# Fitting a nanobody to a biphenyl 2,3-dioxygenase surface

How does a binder grip a surface that mixes oily side chains with acids and exposed strand backbone? Nonpolar groups favor burial, while buried polar groups need partners to replace the water they lose. That is the problem at this site on biphenyl 2,3-dioxygenase from a Dehalococcoidia bacterium. All structures and outcomes here are computed, not measured.

Target, possibly one domain of the protein: MSEKTDGEIPFTPVGPADMLKPGESAIIEIEDDSIVLVNLRDGYFAIENRCSHDDGPLGQGRLVGYEIDCPRHGAKFDVRDGAAKSLPAFRPVASFPVRYNEDTDEIEVQYKKPEPPKVIEDPRGFNFNFS

Starting nanobody: QVQLQESGGGLVQAGGSLRLSCAASAAISSFKAMGWYRQAPGKERAAAAAANFGNVRYAADSVKGRFTISRDNAKNTVYLQMNSLKPEDTAVYYCAAGDRFGFRNGYWGQGTQVTVSS

Folding the sequences together gives this model.
Amino acid sequence: MSEKTDGEIPFTPVGPADMLKPGESAIIEIEDDSIVLVNLRDGYFAIENRCSHDDGPLGQGRLVGYEIDCPRHGAKFDVRDGAAKSLPAFRPVASFPVRYNEDTDEIEVQYKKPEPPKVIEDPRGFNFNFS
Amino acid sequence: QVQLQESGGGLVQAGGSLRLSCAASAAISSFKAMGWYRQAPGKERAAAAAANFGNVRYAADSVKGRFTISRDNAKNTVYLQMNSLKPEDTAVYYCAAGDRFGFRNGYWGQGTQVTVSS
């Protein structure tokens, strides 16, 4: 065995370097999930597409400054780190490192599938979902 | 040399749908990425949607939620499903294939005209 992944998540190409103008965003489908890639003046940012409040598709929301709003109930998130910035959301969404690969001229994202909400299992088969 | 042939373009009313096809003369599984670009009158050619074999695909901001790229490896064909078409989508659409997004030094089709009337 010559090579072994030792816990680092690889950067995956998601589009060409010029795929978005500043102020634009794309929905990227990756690993049976989706994320939002955003270009702002100070770089590209990536967050999960699912709103933590209502599962709404954040990539279809309005982007103003660093904030994107969920199109369902208007919860706002900072695209730089996923922080919830307004009610009704109070949990952040996942954010992902983004880099430019100058060898291939591509934007790459270090995508890690978010863990599902933990389920508190009763030994008798009842489940309590704590999310 | 690989040939790409687009089809499915034409005239459609705003709000309508079209599906573009791109048939390849070689197995499309031999490319790491495939995509659709478009060039509107007086504009530079720009990406509309693309995908790679890492199971990543995207659509550009102006068409997100409306355009979807897909492929059928058995038929050596890539598709662009275009829904909720707007007059601004009027352009020549080009299929591209290569070893990365951006398709520098990639293969390109001849293009197919899509015209969306108001």

Numbering is sequential along each chain, not by an antibody scheme. Each step mutates the incumbent, the best nanobody so far.

## Step 1: N55F, Y58N, F101M

Is this variant predicted to outperform the incumbent?

Result: No, it falls far behind.

In the incumbent, CDR2's N55 only grazes the target, but its neighbor Y58 lies against target G15, P16, M19 and I28. CDR3's F101 covers target P13 through P16 and E106. The variant has no reliable pose, plausibly because both rings are gone.

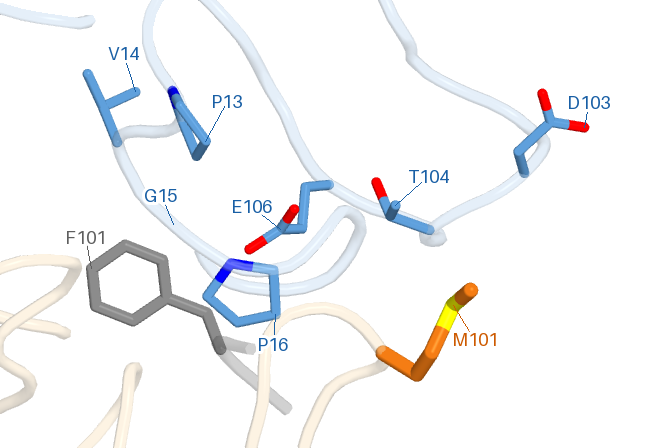
F101M overlaid on the incumbent's pose near target P13 through P16 and E106, with the old side chain gray, the new orange and the target blue. Each close-up shows one of several predicted models, with close polar atoms joined by dashes; the text goes by what most predictions agree on, which may be fewer bonds.

## Step 2: Y58F, R100T, G102S

Should these mutations enter affinity maturation?

Result: They are optional, as predicted binding hardly moves.

F58 keeps the tyrosine's partners, suggesting the hydroxyl is dispensable. In CDR3, R100T trades a hydrogen bond to target D103's backbone for contact with E106, still touching T104. S102 adds a hydrogen bond to target T104's backbone. The incumbent stays.

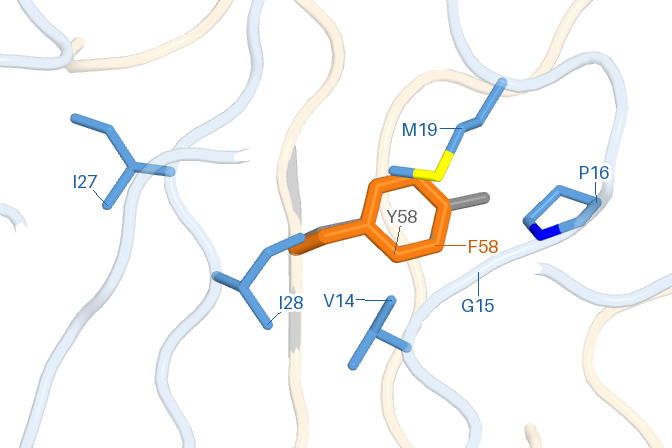
Y58F beside target G15, P16, M19 and I28.

## Step 3: F101M, G102I

What does this pair do to the complex's modelled strength?

Result: It weakens it greatly.

No dependable pose emerges. Methionine may be a poor substitute for F101's flat ring, or isoleucine may strain the loop where glycine merely brushes target P16.

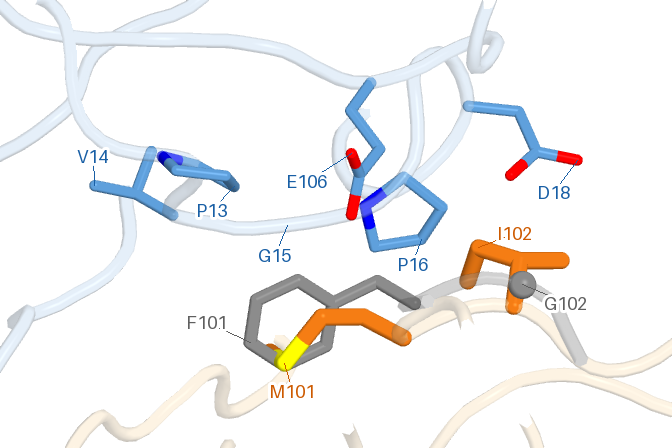
F101M and G102I overlaid on the incumbent's pose near target P13 through P16.

## Step 4: G102I, R104Y

In brief, what is the predicted effect on binding?

Result: Strongly negative.

F101 remains, yet the pose is again uncertain. Tyrosine cannot reproduce the salt bridge from CDR3's R104 to target D105, though G102I, shared with step 3, is equally suspect.

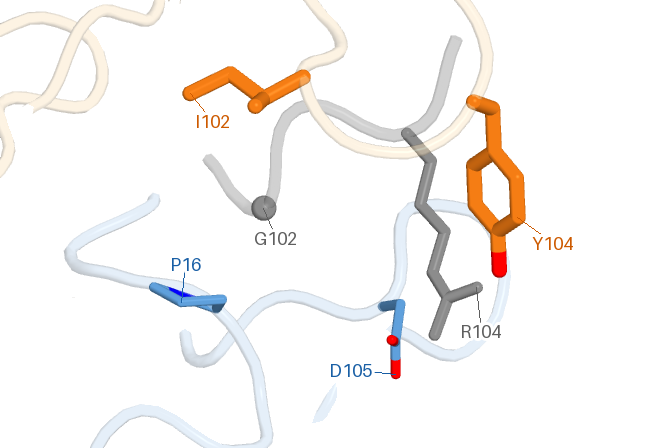
R104Y and G102I overlaid on the incumbent's pose near target P16 and D105.

## Step 5: Y58M, R100T

Is this variant expected to bind worse than the incumbent?

Result: No, better, and it becomes the incumbent.

M58 leaves target P16, keeps G15, M19 and I28, and reaches A26 and L37. A flexible, nonpolar chain may follow this oily hollow better than a ring. Binder A47 and A60 now meet target M19, and A50 meets P16. T100 rests on target T104 and E106, as in step 2, which points toward M58 without isolating it.

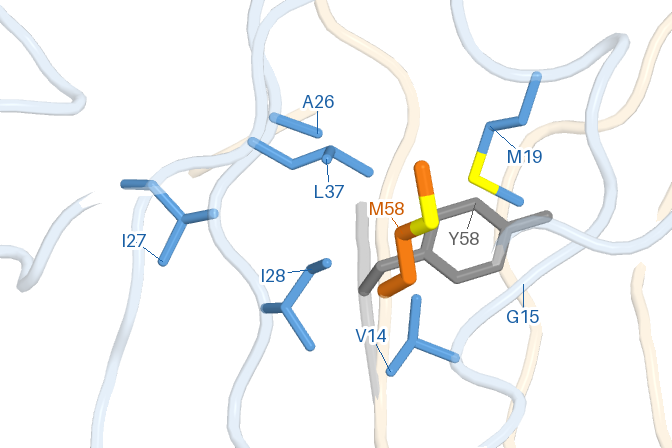
Y58M among target M19, A26, I28 and L37.

## Step 6: A33V, N55G

Could these mutations tighten the modelled hold?

Result: Yes, and both are carried forward.

The contacts do not explain why. Position 33, in CDR1, has no lasting target contact before or after. N55G gives up a backbone hydrogen bond that the incumbent makes with target E31, and only skims E29 and I30.

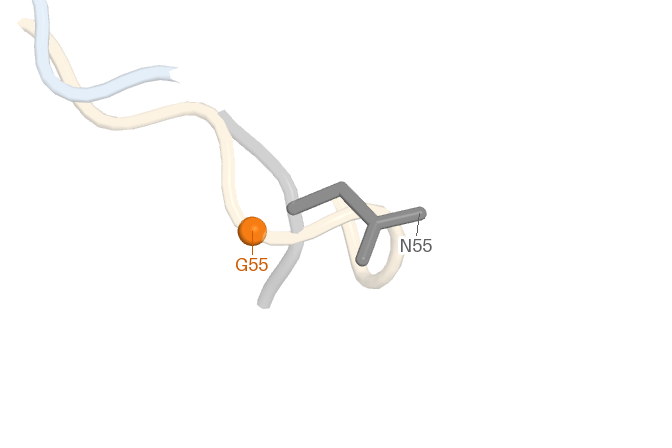
N55G, with no target residue near enough to draw.

## Step 7: T100S, G102R, R104V

Does this CDR3 variant outperform the incumbent in prediction?

Result: No, it underperforms.

R102 gains contact with target T104 and D105, but S100 loses threonine's packing, and V104 cannot make arginine's hydrogen bonds to the backbone of target E102 and D103. Binder R57 also loses its salt bridge to target E29. The losses apparently outweigh the gains.

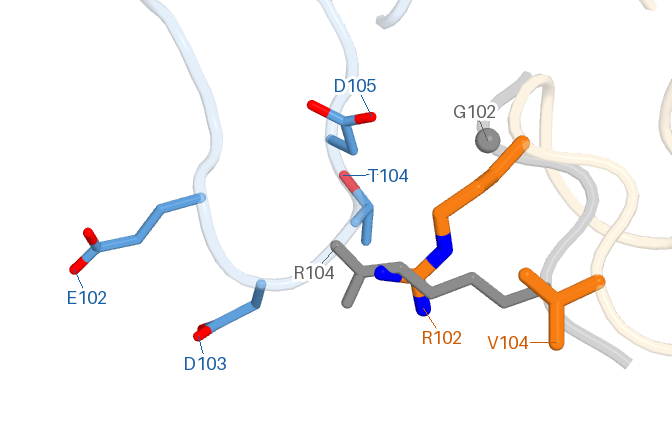
G102R and R104V beside target E102 through D105.

## Step 8: M58F, G102S

Do these mutations belong in affinity maturation?

Result: Either way, since predicted binding is similar.

F58 picks up target P16 but loses A26 and I28, while binder A47 and A60 leave M19. S102 again bonds to target T104's backbone, perhaps compensating. Methionine is thus not the only workable choice at 58, but the incumbent stays.

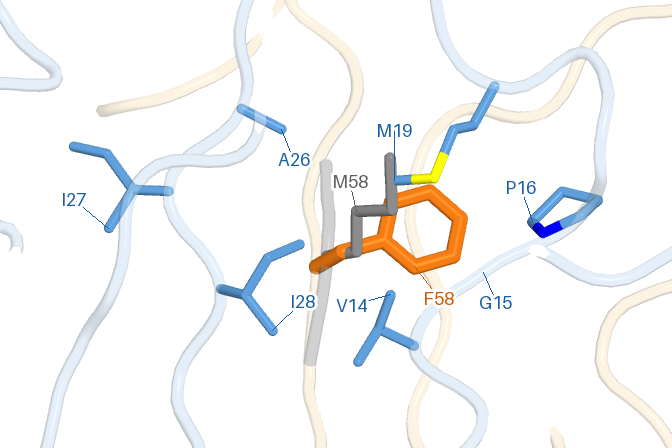
M58F near target G15, P16, M19, A26 and I28.

## Step 9: V56W, F101K

What happens to the computed strength of the complex?

Result: It drops sharply.

CDR2's V56 sits against target V14 and I30. Tryptophan leaves I30 for P13, bonding to its backbone. K101 abandons the ring's largely nonpolar patch, which probably suits a charge poorly, and just grazes target D103 and T104. The whole pose shifts.

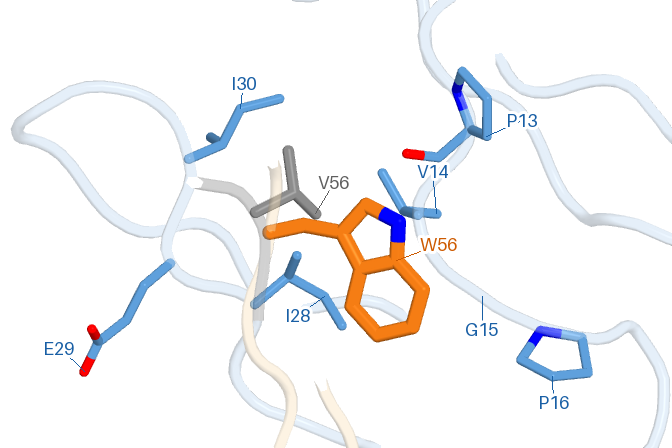
V56W near target P13, V14 and I30.

## Step 10: G55R, V56Y, F101D

What is the expected effect on binding?

Result: Negative.

R55 makes only glancing contacts despite nearby target E29 and E31. Y56 leaves target I30 to lie along P13 through G15, and D101 withdraws as lysine did. Binder Y37 gains a hydrogen bond to target D18 and F103 reaches P16, apparently too little to compensate.

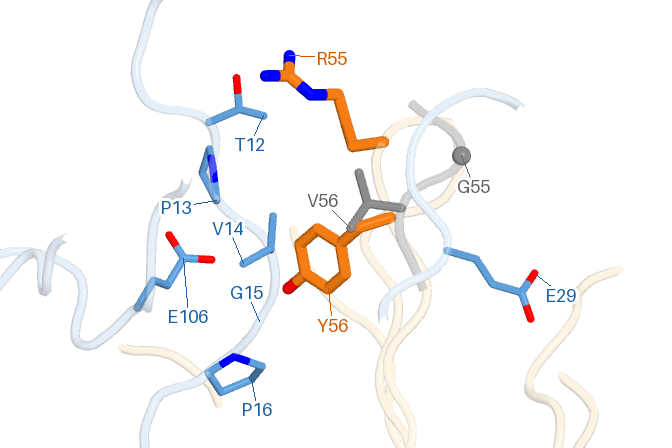
V56Y and G55R near target T12 through P16 and E29.

## Step 11: R57W, R104F

Is predicted binding worse than the incumbent's?

Result: Yes, far worse.

CDR2's R57 holds target E29 through packing, a backbone hydrogen bond and a salt bridge, while R104 bonds to the backbone of target E102 and D103. The variant finds no convincing pose, perhaps because two positive charges leave an acidic neighborhood.

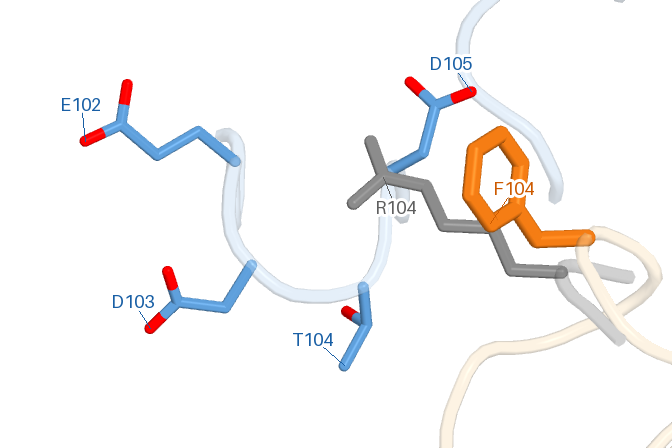
R104F overlaid on the incumbent's pose near target E102 through D105.

## Step 12: G55N, M58Y, R104L

Could this set give a tighter predicted hold?

Result: No, a looser one.

Two starting residues return. N55 only brushes the target, and Y58 regains target P16 but loses A26. L104 has no stable contact in place of arginine's hydrogen bonds. Any of these could contribute.

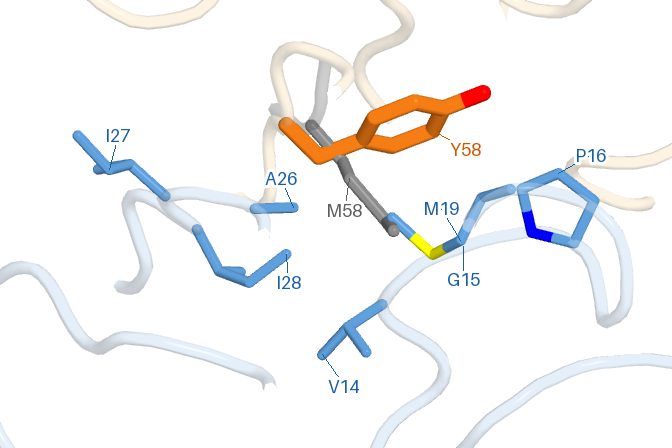
M58Y near target P16, M19, A26 and I28.

## Step 13: R57F, A59L, T100L

Is this variant computed to outperform the incumbent?

Result: No, it trails badly.

There is no trustworthy pose. F57 cannot pair with target E29's charge. Leucine also adds bulk where CDR2's A59 skirts target M19, A26 and I27, and where T100 meets target T104 and E106, so crowding is possible too.

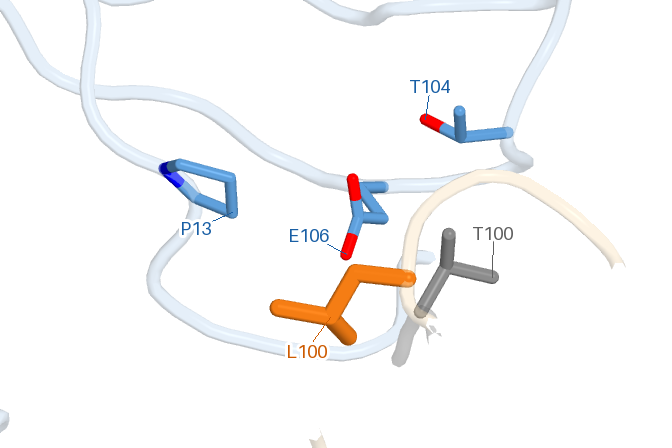
T100L overlaid on the incumbent's pose near target P13, T104 and E106.

## Step 14: R57S, A59D, F101T

Should these go forward to affinity maturation?

Result: No, they are predicted to undermine binding severely.

The pose is unresolved. Serine removes the charge facing target E29, aspartate puts one near oily target M19 and I27, and threonine is probably too small to cover F101's patch.

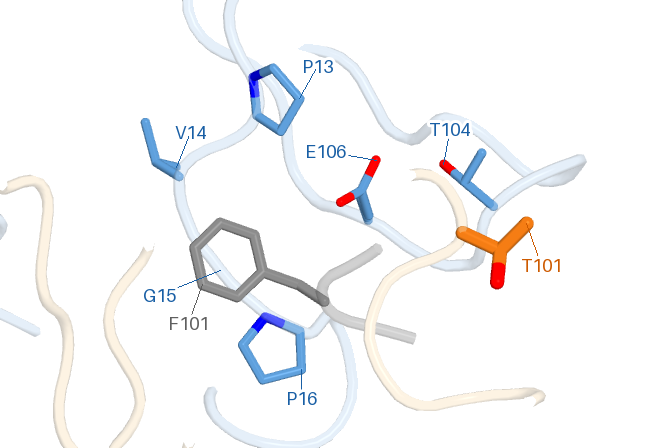
F101T overlaid on the incumbent's pose near target P13 through P16 and E106.

## Step 15: M34V, A50V, N52S

What do these mutations do to the complex's predicted strength?

Result: They strengthen it, and all are kept.

In CDR2, V50 retains alanine's contact with target P16 and adds M19, plausibly filling spare nonpolar space, although binder M58 lets go of target G15. S52 loses asparagine's faint touch on target P13, and CDR1's position 34 stays off the interface. The individual contributions are unknown.

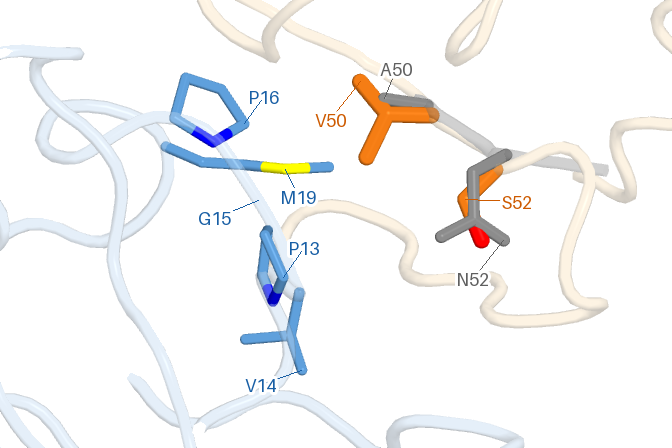
A50V and N52S near target P13 through P16 and M19.

## What this target wants

The best design, from step 15, carries A33V, M34V, A50V, N52S, N55G, Y58M and R100T. It is predicted to bind far better than the start, with a confidently modelled interface.

Final nanobody: QVQLQESGGGLVQAGGSLRLSCAASAAISSFKVVGWYRQAPGKERAAAAVASFGGVRMAADSVKGRFTISRDNAKNTVYLQMNSLKPEDTAVYYCAAGDTFGFRNGYWGQGTQVTVSS

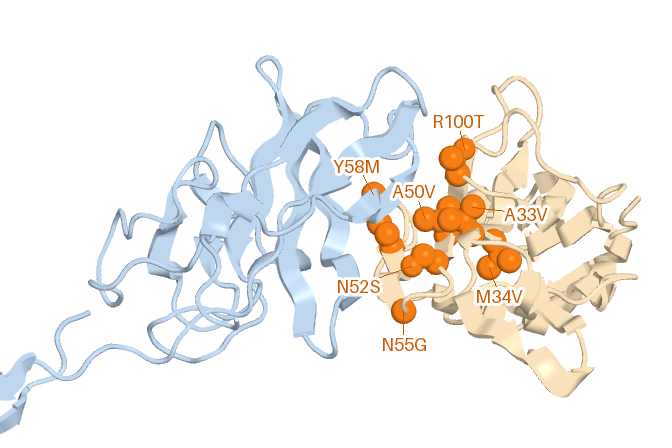
The final complex, with the target pale blue, the binder pale orange and mutated side chains as orange spheres.

The predictions favor a nonpolar core. Binder F101 lays a ring over target P13 through P16, and compact V56 meets V14 and I30. Binder A47, V50, M58 and A60 surround target M19, with M58 extending to L20, A26, I28 and L37. Phenylalanine is a tolerated alternative at 58.

Around this core they favor polar partners: arginines at 57 and 104 for target E29 and D105, threonine at 100 against target T104 and E106, and framework K64 bonding to target S25 and G59.

They disfavor replacing F101 or either arginine, putting large rings at 56, adding bulk or charge at 59, and going beyond glycine or serine at 102. Every mutation came with others, so these preferences are inferences from combinations.